# Side-chain swaps in a minibinder against Tripartite motif-containing protein 3-like

The target is Tripartite motif-containing protein 3-like from Branchiostoma floridae, possibly a single domain of it. Its site consists mainly of β-strands, which offer an open backbone edge and hydrophobic side chains, bordered by loops.

Target sequence: MDGEGNLWVVGNTESANFAVQYDKHGKVLTKIDLQYTVWDRGVTVDTRRNHILITQTTGDWNNTCTEVQVFRPEGTLVKALCQQQGMKYPQTMTVDRKGNTLVTDYENNCVYSYNEDGQFLFQFGGEGSGEGQLKNPHGICTDISSNVVVADSENGRVELFDKAGKFLKHIATDMKEPWAVAMATQGQLVVTDMFDVSVSVFQTFENFSKL

Starting binder sequence: STPPPVLQASLRLRLLGHGPNAVLVFESDDAEEFAATIQALYDVFNGQPDDPDLTDDELLARLDDAVREAFERAR

Computed backbone of the complex, before any changes:
């Protein structure tokens, strides 16, 4: 287990845009001054490459433009992954085993996939409550086989897709507001719920449909 | 340099009654520790009183204290 540098806090105020990294004792390890934005940010860590990825959104509600800025932990901007026009409200990202970045779009109700060079690969989802549809999706993670787990927050469920974005099944249903998802190497799934501020741990040997 | 992939979650929390929400990214290699720490982060940050008059320096100092408290609760 490694507790060094395992928490990032990224925040915006009217006058400050920052990212701060802490060790497991709450000691500040690094601070990054971020470019100004009034928009919410998506943030993830690419552990394999030792990067932090932070979205930068500009424009107004009807015409936003988002890029994914890639930083080294000490604050050096390595690159920016350009996104095609059309991404509206990215909320969360994850980097899969192959180095692809997957981004949930809360307002467009979909997931975008980009390669390491920032080139668009594919998208999936679409607004709705049916199989493979999403409503205000938030948290996203992948398993070792590059299957994709999405917190389908407004539909109160957690969805599983294959690596090509094809719907596989509902992992959990009848939740209030599932938000963050994380998959452990032992196959456990951790889901947070924003409505009651709770954290659930699901086991791999159980039938996910009961969740 | 870092160990193999671990649990990671991105949390959206209210930053001390100030402006836009903050996003926290936490990593751990143990599901029980991860869940306990995530819960502590929620409890500490959501339990903070509104304080809209903080300067940026005061806000950062309060942030440092909140993070420390959350890790102490999770132990």
């Amino acid at each position: 287990m490694d507790g060094e540098g395992n928490l990032w806090v990224v925040g915006n105020t009217e006058s400050a845009n920052f990212a701060v990294q802490y060790d497991k004792h709450g000691k500040v390890l690094t601070k990054i001054d971020l470019q100004y934005t009034v928009w919410d940010r998506g943030v993830t860590v690419d552990t394999r490459r030792n990067h932090i990825l932070i979205t930068q959104t500009t424009g107004d509600w009807n015409n936003t433009c988002t890029e994914v800025q890639v930083f080294r932990p000490e604050g050096t901007l390595v690159k920016a992954l350009c996104q095609q026009q059309g991404m509206k409200y990215p909320q969360t990202m994850t980097v899969d085993r192959k180095g692809n970045t997957l981004v949930t779009d809360y307002e467009n109700n979909c997931v975008y996939s980009y390669n390491e060079d920032g080139q668009f690969l594919f998208q999936f989802g679409g607004e709705g409550s049916g199989e493979g549809q999403l409503k205000n999706p938030h948290g996203i993670c992948t398993d070792i086989s590059s299957n994709v787990v999405v917190a389908d927050s407004e539909n109160g469920r957690v969805e599983l897709f294959d690596k090509a974005g094809k719907f596989l099944k509902h992992i959990a249903t009848d939740m209030k507001e599932p938000w963050a998802v994380a998959m452990a190497t032992q196959g456990q799934l951790v889901v947070t719920d924003m409505f009651d501020v709770s954290v659930s741990v699901f086991q791999t040997f159980e039938n996910f449909s009961k969740l | 340099s870092t160990p193999p992939p671990v649990l990671q979650a991105s949390l959206r929390l209210r930053l001390l009654g100030h402006g836009p929400n903050a996003v926290l990214v936490f990593e751990s290699d143990d599901a029980e520790e991860f869940a306990a720490t995530i819960q502590a982060l929620y409890d500490v940050f959501n339990g903070q009183p509104d304080d809209p008059d903080l300067t940026d320096d005061e806000l950062l100092a309060r942030l440092d204290d909140a993070v420390r408290e959350a890790f102490e609760r999770a132990r």

The 75-residue binder pairs its second strand with target Asn6, Trp8 and Val10, while its first strand and two helices cover neighbouring surfaces. Every structure and outcome here is computed, and none is measured. Each trial alters the baseline, the best binder so far.

Trial 1. As a result of swapping arginine 68 to tyrosine, predicted affinity holds. Both side chains, on the second helix, only graze target His25. The baseline stays.

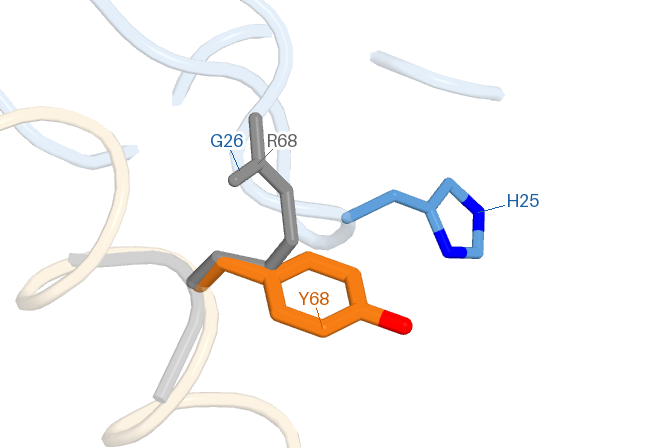
Arginine 68 to tyrosine near target His25 and Gly26, with the old side chain gray, the new one orange and target residues blue. Throughout, dashed lines are the polar contacts of just the one model drawn; some don't hold up in repeat predictions, and the text doesn't count them.

Trial 2. Changing proline 3 to histidine makes the binder bind no differently in the model. Neither residue in this loop touches the target steadily, and the swap is dropped.

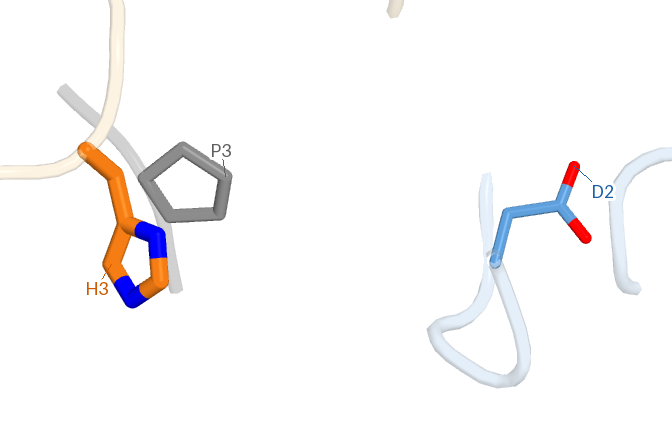
Proline 3 to histidine near target Asp2.

Trial 3. For phenylalanine 34 to tryptophan, the prediction is little change in binding. This first-helix position keeps target Val190 and trades Ala182 for Thr192, apparently an even exchange. Phenylalanine stays.

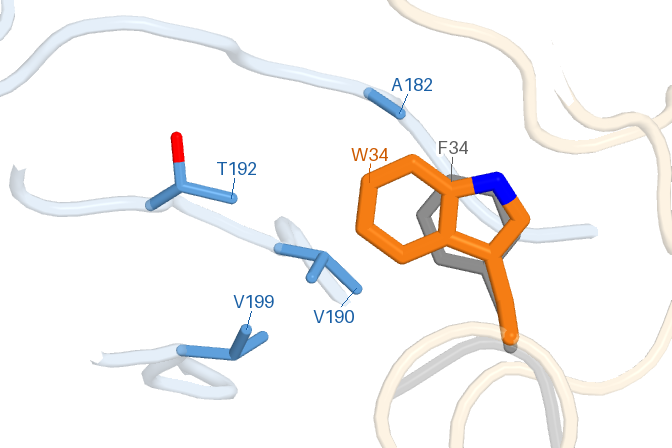
Phenylalanine 34 to tryptophan near target Ala182, Val190 and Thr192.

Trial 4. With serine 10 to arginine and arginine 68 to tryptophan, the binder's hold is expected to loosen. First-strand Arg10 adds hydrogen bonds to target Thr44, Met93 and Ile140, and Trp68 meets target His25, but binder Arg12 loses its bond to target Arg41. Confining a charged side chain may cost more than it returns, though neither swap is tested alone. Both are dropped.

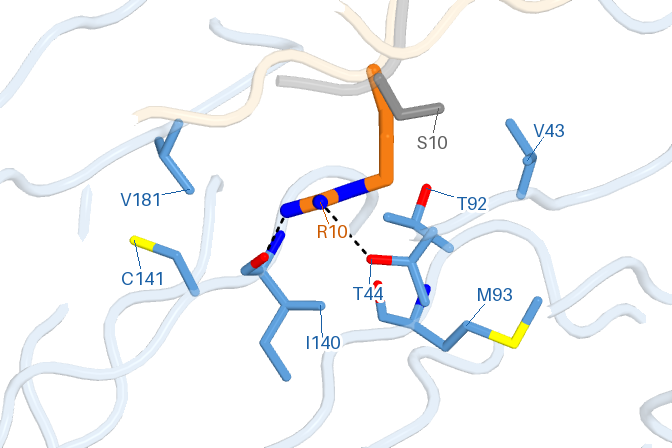
Serine 10 to arginine near target Val43, Thr44, Thr92, Met93 and Ile140.

Trial 5. After swapping asparagine 46 to serine and aspartate 64 to tyrosine, predicted affinity falls sharply. Second-helix Tyr64 reaches target His25 and Gly26 but gives up the hydrogen bond to target Tyr22, while Ser46 makes no steady contact. Strand pairing at target Asn6 also breaks. These lost bonds may explain the fall, and the baseline stays.

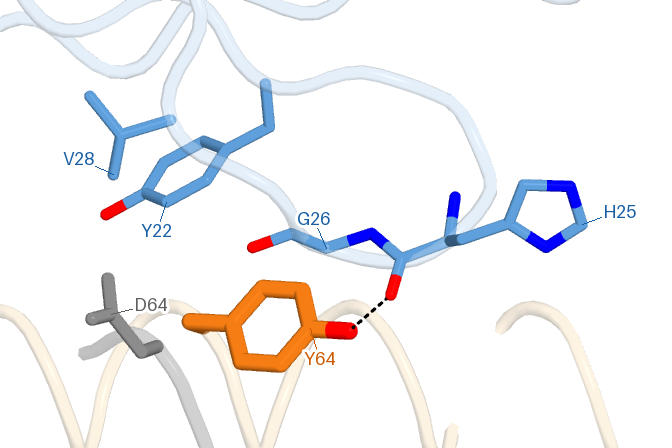
Aspartate 64 to tyrosine near target Tyr22, His25 and Gly26.

Trial 6. Changing arginine 12 to proline makes the binder bind better in the model. This first-strand position exchanges hydrogen bonds with target Arg41 and Gln91 for packing against target Trp179 and Met194, nonpolar partners that suit a proline ring. The pose shifts, and the strand pairing slides by two residues, so binder Asn21 replaces Val23 opposite target Val10. Either the packing or the new register could account for the gain. This design becomes the baseline.

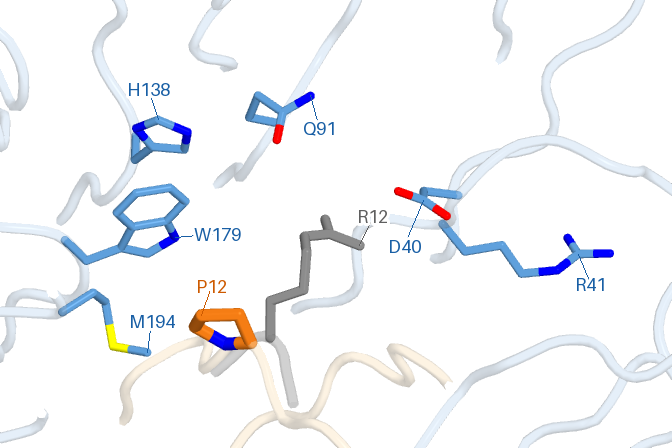
Arginine 12 to proline near target Arg41, Gln91, Trp179 and Met194.

Trial 7. For valine 23 to threonine, the prediction is reduced binding. The second-strand valine lies against target Trp8, Val43, Thr44 and Val45. Threonine keeps only Val43 among these and bonds to the backbone of target Arg41, while the strand returns to its earlier register. The patch appears to prefer a nonpolar group, and valine stays.

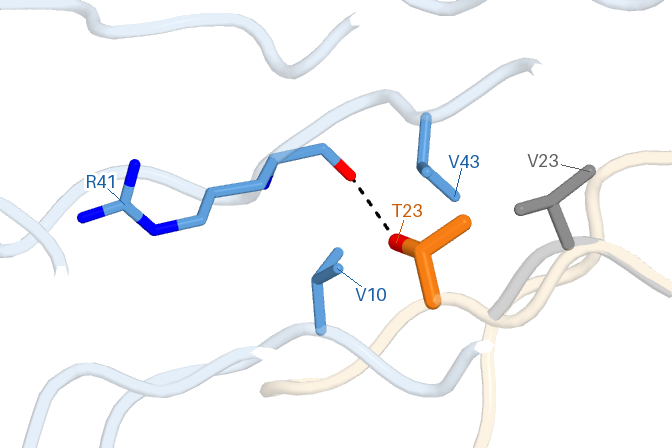
Valine 23 to threonine near target Val10, Arg41 and Val43, with the old binder laid onto the new pose.

Trial 8. With phenylalanine 26 to tyrosine and aspartate 29 to histidine, the modelled hold loosens. Tyr26 gains packing against target Gly5, Asn6 and Leu7, but loop residue 29 loses target Ala184 and its hydrogen bonds to Thr185, and the pose shifts. Losing that anchor is a plausible cause, although the swaps are not separated. Neither is kept.

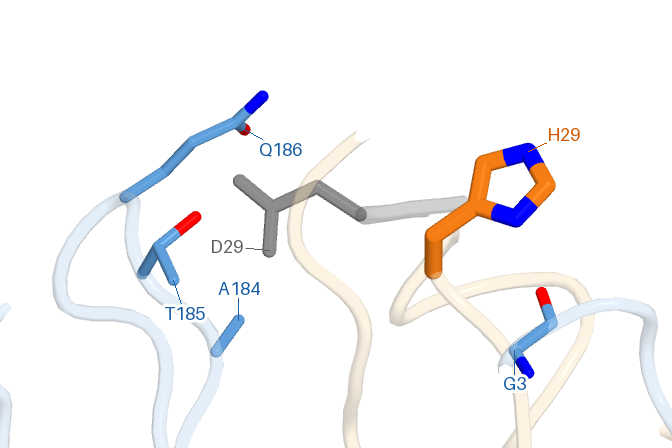
Aspartate 29 to histidine near target Ala184 and Thr185.

Trial 9. After swapping glutamate 27 to aspartate and asparagine 46 to glycine, predicted affinity is about the same. Position 27 loses its backbone pairing with target Glu4, and position 46 its faint touch on target Val197, suggesting that both contacts matter little. The baseline stays.

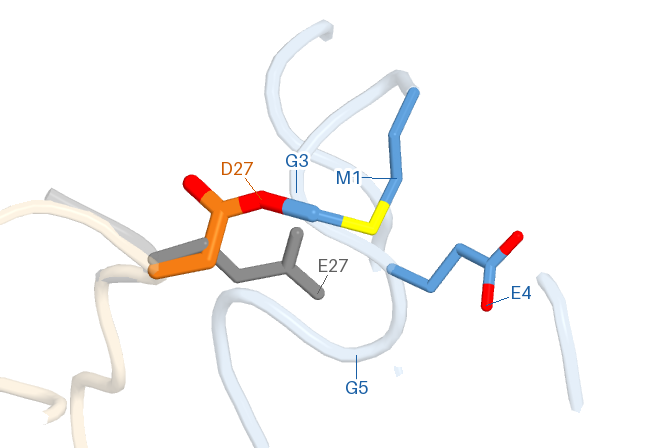
Glutamate 27 to aspartate near target Gly3 and Glu4.

Trial 10. Changing aspartate 56 to serine leaves modelled binding much as it was. Serine on the second helix still hydrogen-bonds to target Thr13 and Ser15, so a small polar group seems sufficient without the charge. The swap is not carried forward.

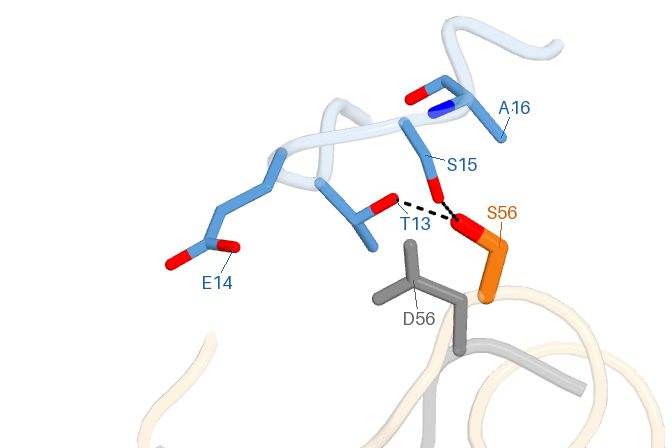
Aspartate 56 to serine near target Thr13 and Ser15.

Trial 11. For leucine 7 to alanine, the prediction is weaker binding. The first-strand alanine still touches target Ala184, but binder Asp29 loses its packing there and its bond to the backbone of target Thr185. Leucine's bulk may support that loop, and it is retained.

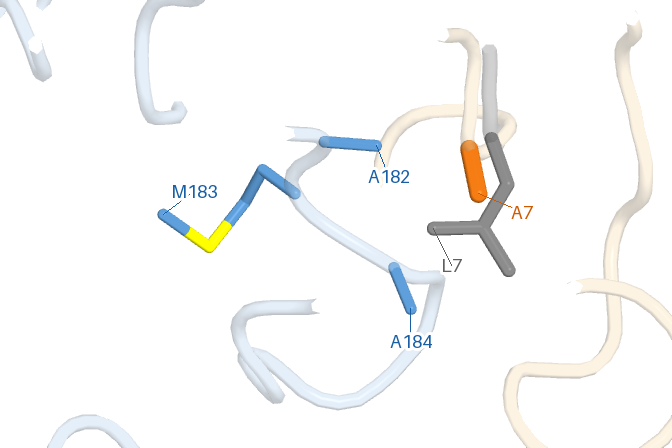
Leucine 7 to alanine near target Ala182, Met183 and Ala184.

Trial 12. With glutamate 32 to phenylalanine, the binder's hold is expected to stay level. Both first-helix side chains rest against target Val201, and the ring finds no further partner. Glutamate stays.

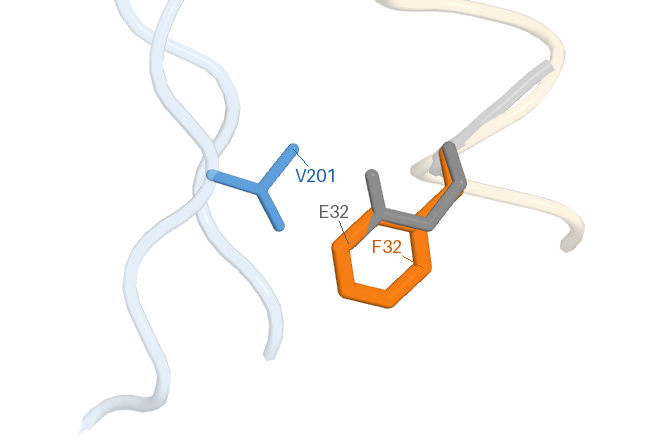
Glutamate 32 to phenylalanine near target Val201.

Trial 13. As a result of swapping valine 25 to threonine and alanine 66 to leucine, predicted affinity increases. Second-strand Thr25 keeps the backbone bond to target Asn6 but loses target Val45, and second-helix Leu66 has no steady target contact. Elsewhere, binder Leu13 gains packing against target Val9. These contacts do not clearly explain the gain or assign it to either swap. Both enter the baseline.

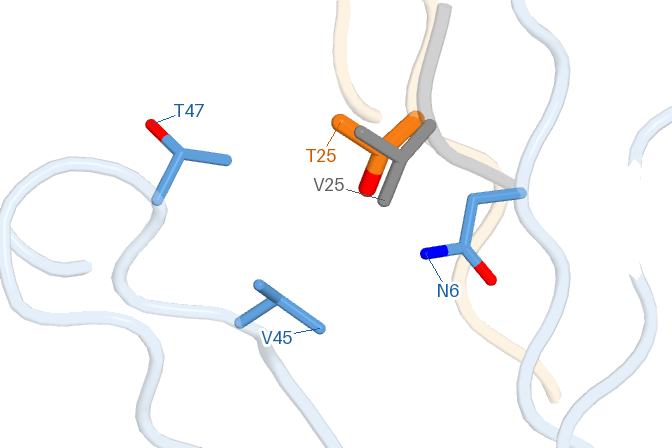
Valine 25 to threonine near target Asn6, Val45 and Thr47.

Trial 14. Changing leucine 13 to glutamine and leucine 41 to phenylalanine makes the binder bind worse in the model. Polar Gln13, in a loop, largely withdraws from target Val9, while first-helix Phe41 keeps target Leu7. Lost hydrophobic contact or crowding by the ring could be responsible. Both leucines stay.

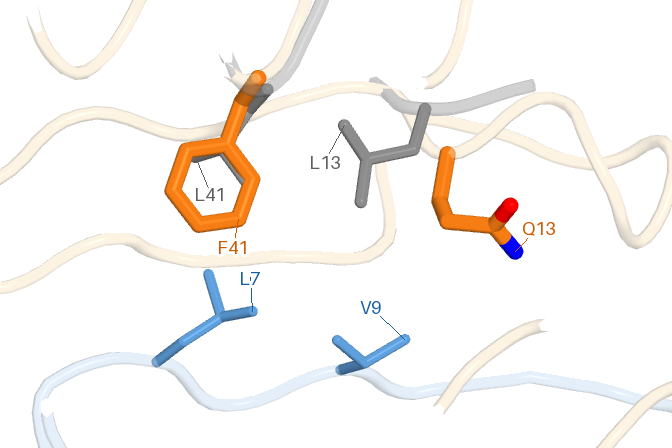
Leucine 41 to phenylalanine and leucine 13 to glutamine near target Leu7 and Val9.

Trial 15. For alanine 31 to tyrosine and alanine 35 to glutamate, the prediction is reduced binding. Position 31 loses target Gln188, and Glu35 brings a charge against hydrophobic target Val199. The pose shifts and binder Asn21 unpairs from target Val10. This face of the first helix may lack room for one or both larger residues, and neither is kept.

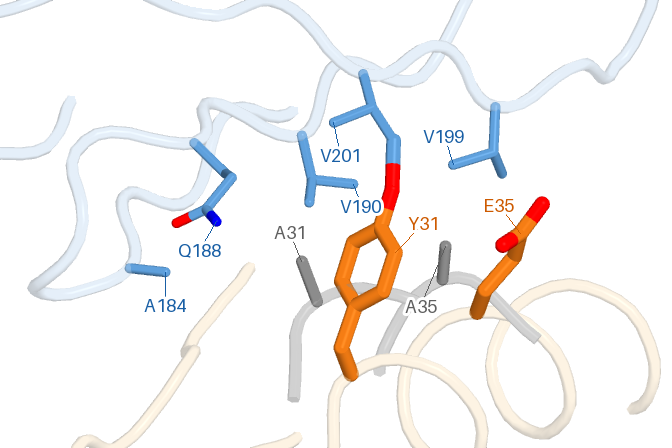
Alanine 31 to tyrosine and alanine 35 to glutamate near target Gln188, Val190, Val199 and Val201.

Trial 16. With leucine 11 to proline, the binder's hold is expected to loosen. Proline packs against target Ala180, which leucine only grazed, but binder Asn21 loses its bonds to target Val10 and Arg41. A second consecutive proline may distort the first strand. The swap is dropped.

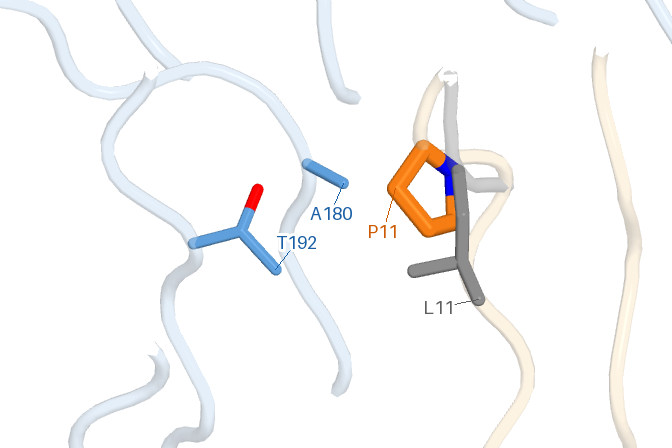
Leucine 11 to proline near target Ala180 and Thr192.

The best design carries arginine 12 to proline, valine 25 to threonine and alanine 66 to leucine. It is predicted to bind far better than the starting binder, and its interface is modelled with confidence.

Final binder sequence: STPPPVLQASLPLRLLGHGPNAVLTFESDDAEEFAATIQALYDVFNGQPDDPDLTDDELLARLDDLVREAFERAR

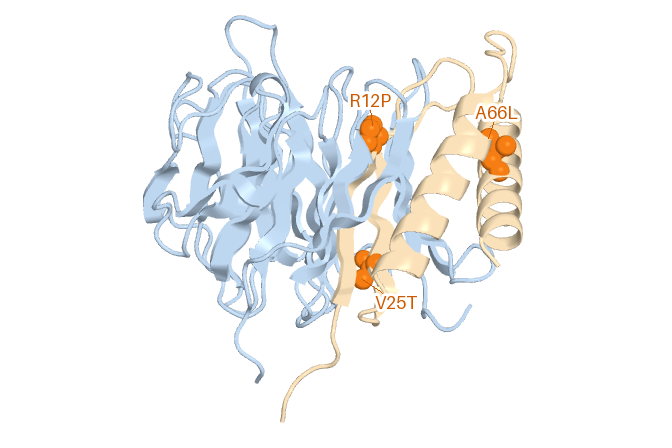
The final complex, with the target pale blue, the binder pale orange and side chains that differ from the start as orange spheres.

The predictions favor a binder that pairs residues 21, 23 and 25 with the backbone of target Val10, Trp8 and Asn6. They favor proline at binder position 12 against target Trp179 and Met194, nonpolar valine at 23, and leucine over alanine at 7. Binder Thr25 with Leu66, Asp29, Leu13 with Leu41, the alanines at 31 and 35, and Asp64 bonded to target Tyr22 are also favored, though only on the evidence of paired swaps.

The helices supply broad hydrophobic cover. Binder Phe34, Ile38 and Tyr42 lie over the surface around target Val190 and Val199, and binder Leu60, Leu63, Val67 and Phe71 over target Leu7, Phe18 and Tyr22. Either aspartate or serine serves at binder position 56, and new aromatic rings at 32, 34 or 68 bring no predicted gain. The predictions disfavor proline at 11, possibly arginine at 10, and swaps that add local contacts at the expense of the central strand pairing.